How can a protein grip a patch of strands where greasy and aromatic side chains lie among polar ones? It has to cover the nonpolar surface without stranding the polar groups it takes out of water. That is the problem a nanobody faces on this cellulose-binding domain-containing protein from the Mycobacterium ulcerans group.

Target sequence: MLNGESCTSAPDLAPASAPPPPSADDAAATLAVISQWNTGFVANYEIANTGSTALDGWKLEFDLPADESVTRAWSSKLSKTGTHYVLTPESYNTTIAPGSSGTVGFQAAQTSTYSAPANCQLNGKTCGDGPAPTASVRH

Starting nanobody: EVQLVESGGGLVQAGGSLRLFCAASGFTVSNYYMAWLRQAPGKRREWVALIIDLGLTFYADSVKDRFTISRDNAKNTVSLQMNSLKPEDTAIYFCARYIGGGRLLWGQGTQVTVSS

A model of the two together, with the target as the first chain:
């Protein structure tokens, strides 16, 4: 697994579009399952600013399988469409300084065996490499 | 130096109550997710209760409504009040601090034995 892996689609030319502020290239979001029981779990996303400038504003998105659902989130505002979830900042954590991280958390219900969130995006880009060891929830 | 020291374990009859304490040093408990885990003989360590930095609490289904996690910021301690104890609650209980990436630091534990 590669940190900042440039699994770039095309090595030639970037598509011409306005660069989104802030860039997900300078940031990563990493899932950690904190606690798990038969009917639910608590997990965190750590949003790390690995760039040299402040990350001003972030939007974290992910999908859950149909047998899981977020029931509560904290340190973020939650919205949901079907099985798709969006977390956005509160007023106090909109900005993450260079080299720093912010933590957001959620509680989810599950009716079957745990399955990790999928299709994670941070500011429209994949959340990064090296899946957190969600299977290491030995707690 | 970061340390977690559990205390308050012992022998108690089924239906009884016990309160565990976790004294923390080297950090402030209210700045971290803190948890209790337990390990019964021959079993894997399992999560019991969680208190997050915002003060929200969460419990495993097997202990819900019987156990209460709390913290005392003035004493820098985390506690686990255990009511209506069952023989299945017999285990070594560990206080733990979340250190990122789903990893935990924990102490040496305190034995709880529930007899019928």
């Amino acid at each position: 697994m590669l940190n900042g892996e440039s699994c770039t689609s095309a090595p030639d030319l970037a598509p011409a579009s306005a660069p989104p502020p802030p860039s997900a290239d300078d940031a990563a979001a990493t899932l950690a399952v904190i606690s798990q029981w038969n009917t639910g779990f608590v997990a965190n996303y750590e949003i790390a600013n690995t760039g040299s400038t402040a990350l001003d504003g972030w939007k974290l998105e992910f999908d859950l399988p149909a047998d899981e659902s977020v029931t509560r989130a904290w340190s973020s505002k939650l919205s949901k469409t079907g099985t798709h979830y969006v977390l956005t900042p509160e007023s106090y954590n909109t900005t993450i300084a260079p080299g720093s991280s912010g933590t957001v958390g959620f509680q989810a219900a599950q009716t079957s065996t745990y399955s990790a969130p999928a299709n994670c995006q941070l500011n429209g880009k994949t959340c990064g490499d090296g899946p957190a060891p969600t299977a290491s929830v030995r707690h | 130096e970061v340390q977690l020291v559990e205390s308050g374990g012992g022998l108690v009859q089924a239906g009884g109550s016990l309160r565990l304490f976790c004294a923390a040093s080297g950090f402030t408990v209210s700045n971290y997710y803190m948890a209790w885990l337990r390990q019964a003989p021959g079993k894997r360590r399992e999560w019991v209760a969680l208190i997050i930095d915002l003060g929200l609490t969460f419990y495993a289904d097997s202990v819900k409504d019987r156990f209460t996690i709390s913290r005392d910021n003035a004493k820098n301690t985390v506690s686990l009040q255990m009511n209506s104890l069952k023989p299945e609650d017999t285990a070594i209980y560990f206080c733990a601090r979340y250190i990122g990436g789903g990893r935990l630091l924990w102490g040496q534990g305190t034995q709880v034995t529930v007899s019928s």

All structures and effects here are computed, with none measured by experiment. Numbering runs sequentially along each chain rather than by an antibody scheme.

The site includes the target's Ile34, Trp37, Val42 and Trp74, alongside its polar Ser35, Asn44, Arg72 and Gln107. The nanobody meets it with its three binding loops, CDR1 to CDR3, and with framework residues Trp47 and Asp61. Every mutation is made in the nanobody, on the best design so far, called the baseline.

What follows from mutating tyrosine 33 to threonine in CDR1?

Result: The variant ranks far worse and has no reliable pose. Tyr33 lies against the target's Ile34 and Asn44 and hydrogen-bonds to Asn44 and Trp74. Threonine keeps a hydroxyl but probably cannot reach those partners.

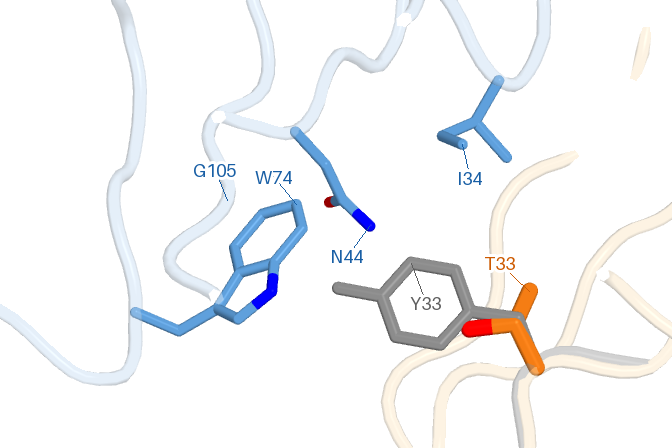
Tyrosine 33 (gray) to threonine (orange), overlaid on the baseline pose, with target Ile34, Asn44 and Trp74 (blue). Here and below, any dashes link polar atoms that lie close in one sampled model; the discussion ignores those that don't recur across predictions.

How does a variant fare with tyrosine 33 to aspartate, plus leucine 56 to histidine and tyrosine 59 to threonine in CDR2?

Result: The modelled interface deteriorates sharply, leaving the placement uncertain. Polar residues replace both Tyr33 and Leu56, which covers the target's Arg72 and Trp74, while Tyr59 only grazes target Trp37. Their effects cannot be separated.

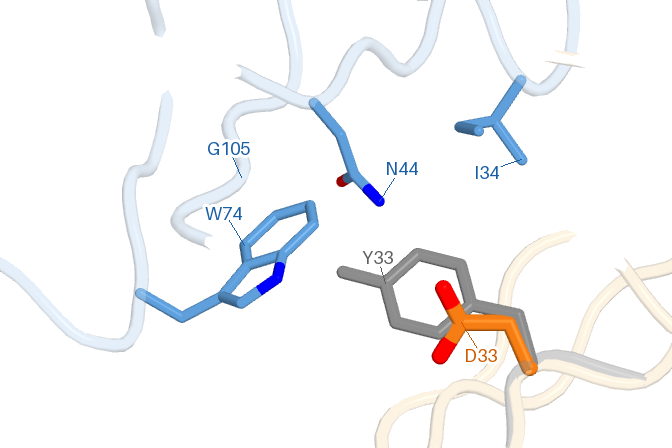
Tyrosine 33 to aspartate, overlaid on the baseline pose, with target Ile34, Asn44 and Trp74.

What about isoleucine 52 to valine in CDR2?

Result: This is expected to reduce affinity. Valine still touches the target's Trp74, but the pose shifts, parting the nanobody's Leu54 from Trp74 and its Phe58 from target Val42. Isoleucine's extra carbon may help seat the loop.

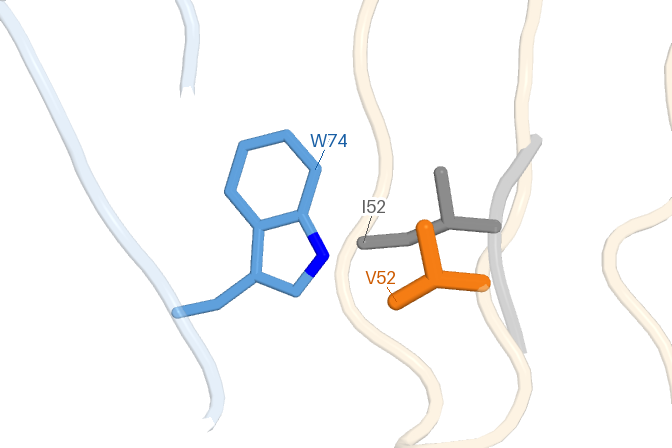
Isoleucine 52 to valine, with target Trp74.

What does tyrosine 33 to leucine do?

Result: It ranks much worse, and no pose is trustworthy. Leucine could suit the target's Ile34, but its side chain cannot hydrogen-bond to Asn44 or Trp74, which suggests that hydrophobicity alone is insufficient.

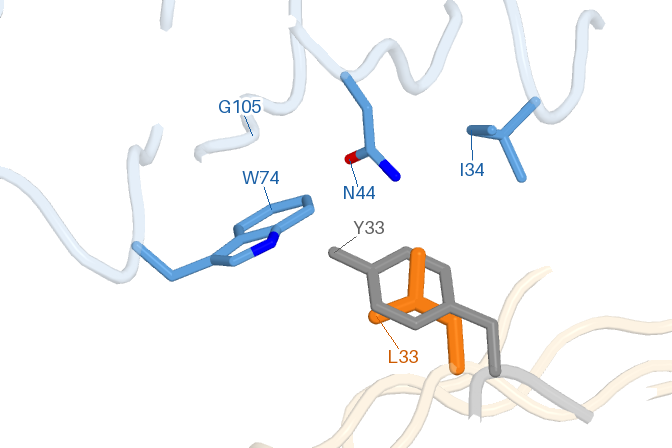
Tyrosine 33 to leucine, with target Ile34, Asn44 and Trp74.

What happens with aspartate 53 to asparagine and leucine 56 to tryptophan in CDR2, plus leucine 104 to tryptophan in CDR3?

Result: The modelled interface improves, and all three mutations enter the baseline. Trp56 takes over leucine's contacts with the target's Arg72 and Trp74, while Trp104 reaches target Ile34, which Leu104 does not. Position 53 has no lasting contact either way. Broader packing may help, but no single mutation can be credited.

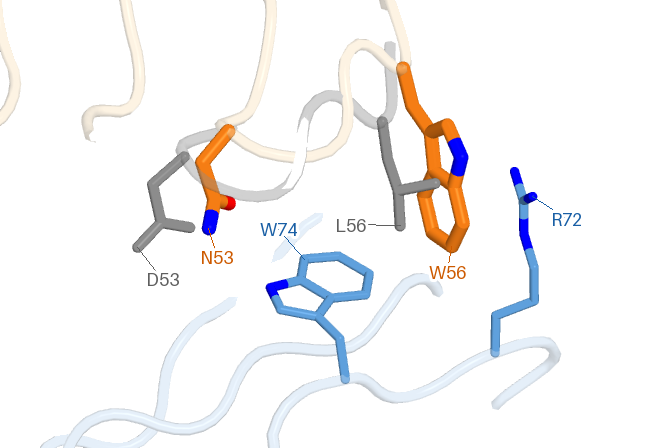
Leucine 56 to tryptophan and aspartate 53 to asparagine, with target Arg72 and Trp74.

How does tyrosine 98 to lysine in CDR3 compare?

Result: A large reduction in affinity is expected. Lysine, like tyrosine, rests on the target's Ile34, but the pose moves. A charge beside that nonpolar side chain is probably costly.

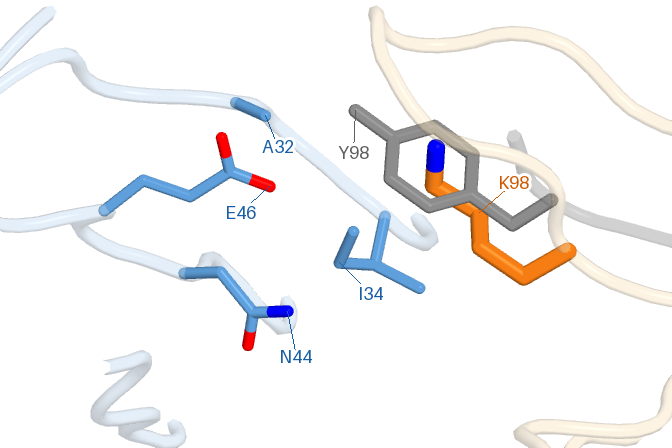
Tyrosine 98 to lysine, with target Ala32, Ile34, Asn44 and Glu46.

What is the effect of tyrosine 33 to isoleucine?

Result: The variant ranks far worse, without a dependable pose. In this baseline Tyr33 also presses against the target's Trp74. Isoleucine, like leucine, offers neither the ring nor the hydroxyl that seem to secure this spot.

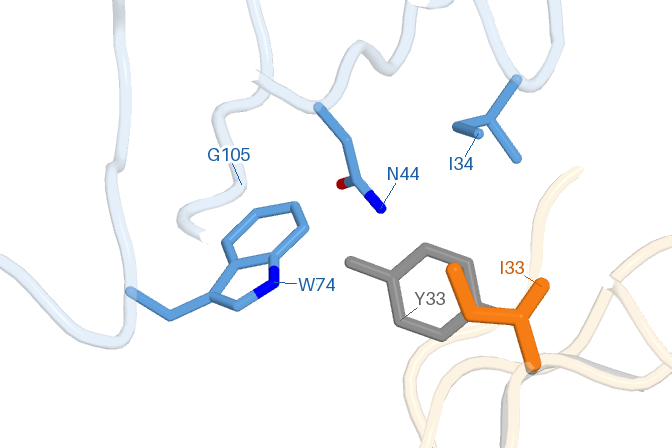
Tyrosine 33 to isoleucine, overlaid on the baseline pose, with target Ile34, Asn44 and Trp74.

What comes of leucine 50 to phenylalanine and isoleucine 52 to threonine in CDR2, with glycine 101 to tyrosine in CDR3?

Result: The modelled interface deteriorates greatly, and the pose is unresolved. Leu50 fits against the target's Ile34 and Val42, Ile52 meets its Trp74, and Gly101 brushes its Glu46. Added bulk at 50 or 101, or polarity at 52, could be responsible.

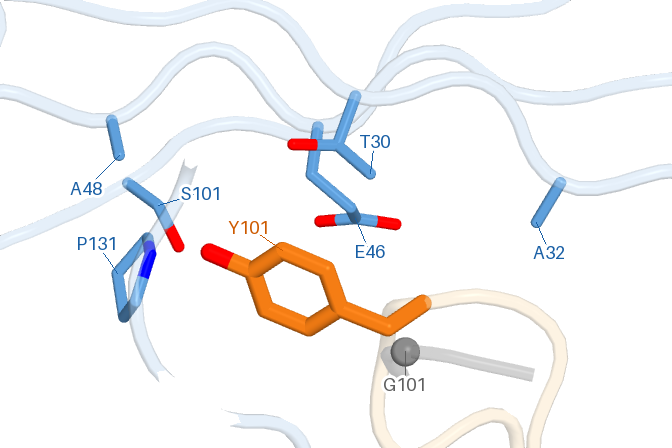
Glycine 101 to tyrosine, with target Thr30, Ala32 and Glu46.

And leucine 50 to tyrosine, tyrosine 98 to tryptophan and glycine 100 to serine, in CDR2 and CDR3?

Result: This combination ranks much worse and yields no credible placement. Leu50 and Tyr98 both touch the target's Ile34, so enlarging both may crowd it. Gly100 only skims target Glu46, though losing its flexibility could also matter.

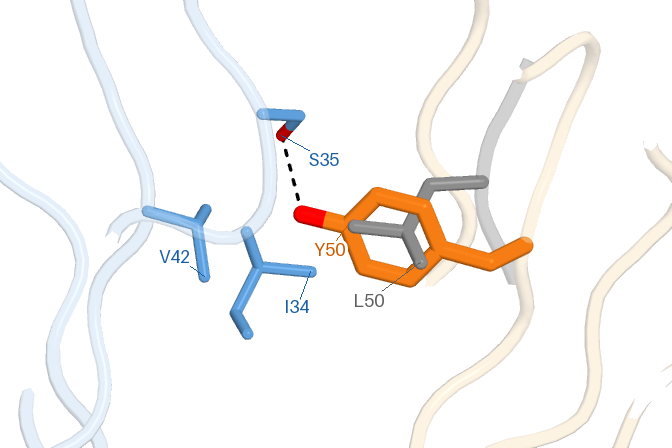
Leucine 50 to tyrosine, with target Ile34, Ser35 and Val42.

Where does tryptophan 56 to methionine rank?

Result: It ranks about level, and Trp56 stays. Methionine covers the same target residues, Arg72 and Trp74, so a ring seems optional. New hydrogen bonds, from the nanobody's Thr57 backbone to Arg72 and from its Trp104 to the target's Ile34 backbone, bring no net gain.

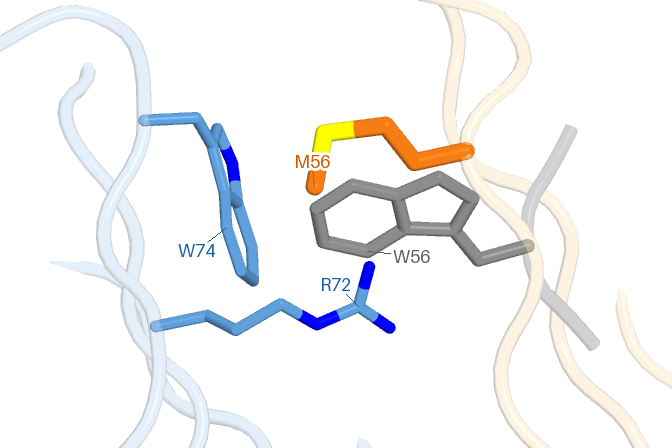
Tryptophan 56 to methionine, with target Arg72 and Trp74.

What does returning tryptophan 104 to leucine do?

Result: Expected affinity is essentially unchanged, and the baseline keeps Trp104. Leucine loses the contact with the target's Ile34 and the pose shifts, so that contact appears dispensable and is unlikely to explain the earlier gain by itself.

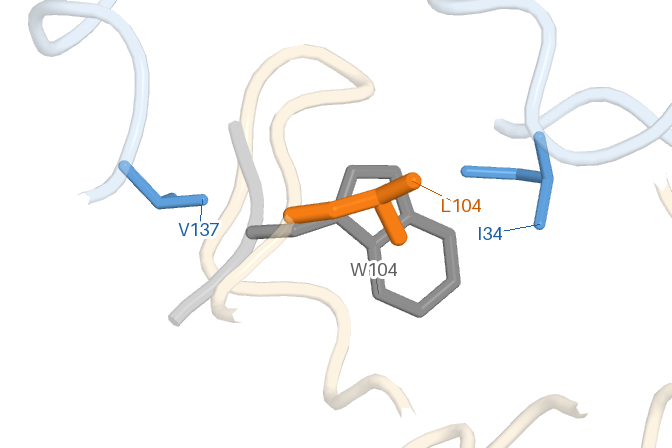
Tryptophan 104 to leucine, with target Ile34 and Val137.

How does leucine 50 to phenylalanine fare alone?

Result: The modelled interface deteriorates severely. Phenylalanine keeps the target's Val42 but trades Ile34 for Trp74. The pose shifts, and the nanobody's Leu54 leaves Trp74. The ring apparently fits poorly in the space leucine fills.

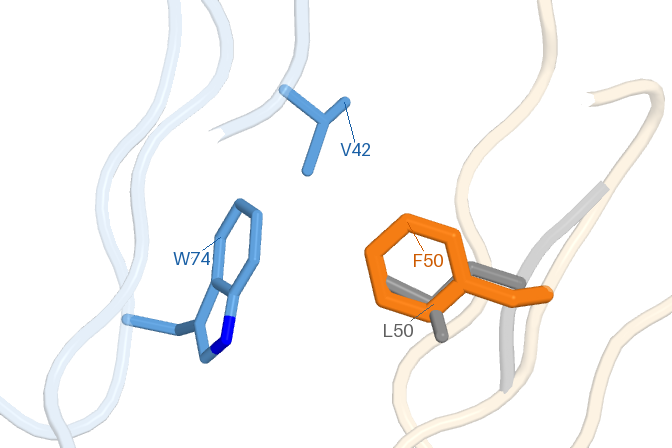
Leucine 50 to phenylalanine, with the baseline overlaid on the new pose, beside target Val42 and Trp74.

What of leucine 50 to glutamate, phenylalanine 58 to leucine in CDR2, and glycine 100 to tryptophan?

Result: The variant ranks far worse, its pose in doubt. Glutamate brings charge to a position facing the target's Ile34 and Val42, leucine removes the ring lying on its Val42 and Gln107, and tryptophan adds bulk near its Glu46. Any of these might contribute.

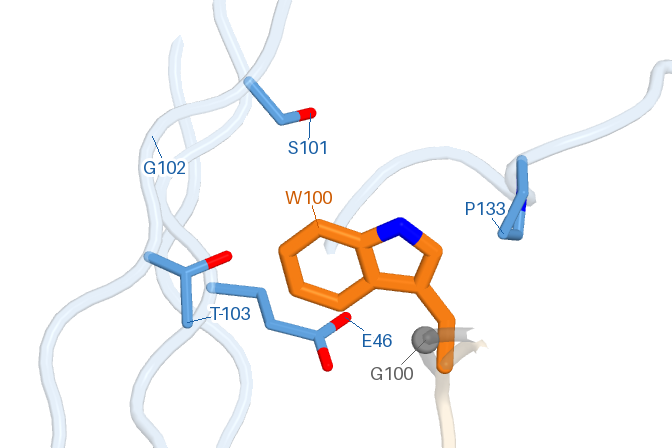
Glycine 100 to tryptophan, overlaid on the baseline pose, with target Glu46, Ser101 and Thr103.

How does tyrosine 33 to leucine fare alongside leucine 54 to phenylalanine and phenylalanine 58 to tyrosine in CDR2?

Result: The set is expected to reduce affinity greatly, and no firm pose emerges. Leu33 alone has a similar effect on the starting design. Little can therefore be inferred about a ring at 54, beside the target's Trp74, or a hydroxyl at 58, near its Val42 and Gln107.

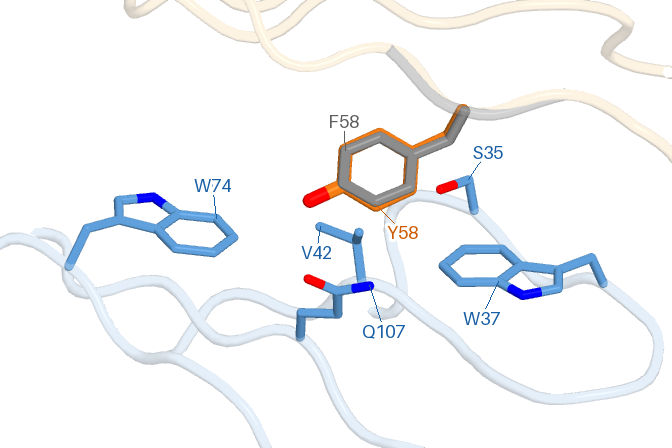
Phenylalanine 58 to tyrosine, overlaid on the baseline pose, with target Trp37, Val42 and Gln107.

What happens with isoleucine 52 to glutamate, tyrosine 59 to threonine and, in CDR3, arginine 103 to glycine?

Result: The ranking is much worse, with no convincing pose. Tyr59 hardly meets the target and Arg103 makes no stable contact. Suspicion thus falls on the charge replacing Ile52 against target Trp74, though it is not tested alone.

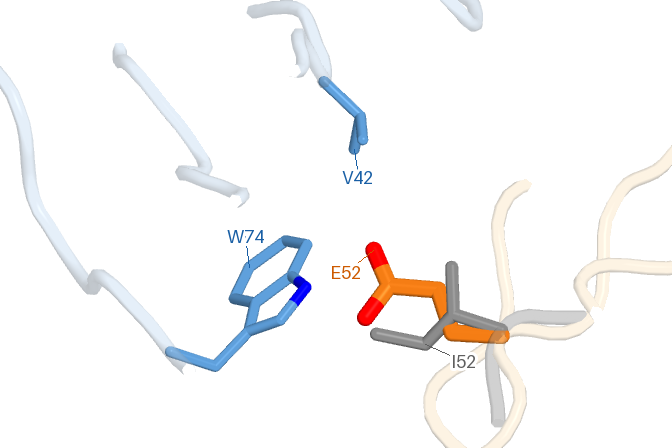
Isoleucine 52 to glutamate, overlaid on the baseline pose, with target Val42 and Trp74.

What about leucine 50 to isoleucine, tyrosine 59 to phenylalanine and glycine 102 to asparagine in CDR3?

Result: The modelled interface deteriorates steeply, and its geometry is uncertain. Isoleucine's different branching may sit badly against the target's Ile34 and Val42. Tyr59 and Gly102 merely brush target Trp37 and Ala32 respectively, but could influence loop shape, so the cause remains open.

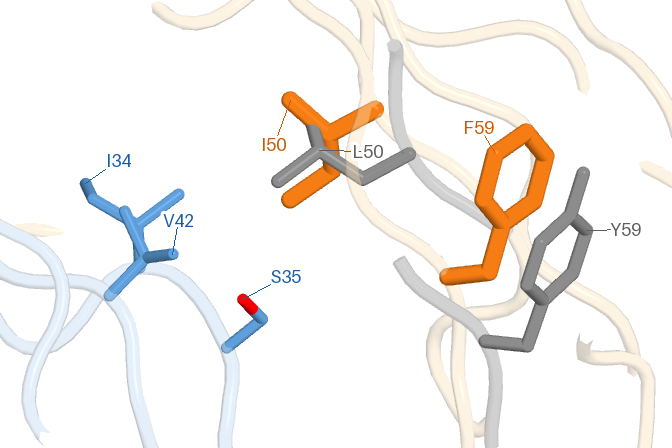
Leucine 50 to isoleucine and tyrosine 59 to phenylalanine, with target Ile34, Ser35 and Val42.

What does tyrosine 98 to leucine do?

Result: It is expected to enhance affinity and joins the baseline. Leucine keeps the contact with the target's Ile34, so contacts alone do not explain the gain. A compact, uncharged side chain plausibly fits there better than tyrosine or lysine.

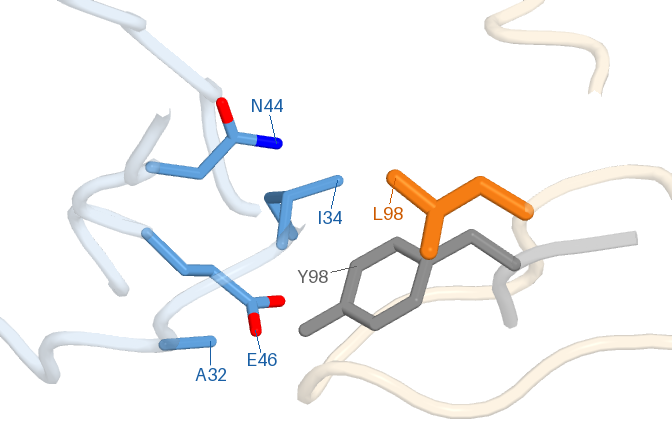
Tyrosine 98 to leucine, with target Ala32, Ile34, Asn44 and Glu46.

The best design carries Asn53, Trp56, Leu98 and Trp104. It ranks far better than the starting nanobody, and its interface is predicted with confidence.

Final nanobody: EVQLVESGGGLVQAGGSLRLFCAASGFTVSNYYMAWLRQAPGKRREWVALIINLGWTFYADSVKDRFTISRDNAKNTVSLQMNSLKPEDTAIYFCARLIGGGRWLWGQGTQVTVSS

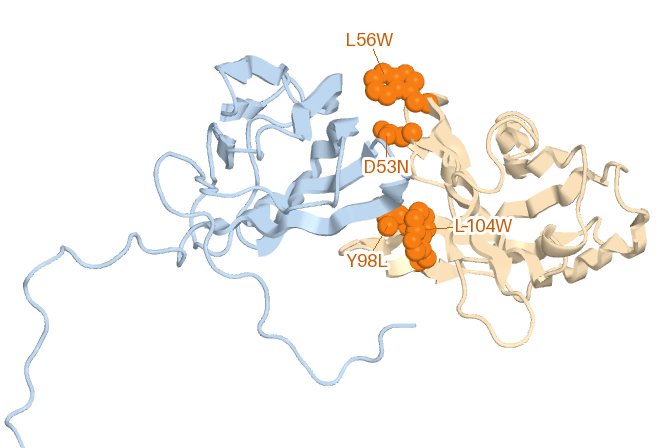
The final complex, with the target pale blue, the nanobody pale orange and the changed side chains as orange spheres.

The predictions favor a binder that closely covers the target's Ile34, Val42 and Trp74 while pairing with the polar groups nearby. Tyrosine at nanobody position 33 does both, combining a ring with hydrogen bonds to target Asn44 and Trp74. Leucine is preferred at 50 and 98, and isoleucine at 52. Position 56 accepts tryptophan or methionine, and 104 tryptophan or leucine.

The nanobody's Leu54 and Phe58 extend the packing, while its Trp47 and Asp61 flank target Trp37 and hydrogen-bond to Ser35 and Asn38 respectively, though none of the four is tested alone. The predictions argue against small or aliphatic replacements at 33, a ring at 50, a shorter side chain at 52 and a charge at 98.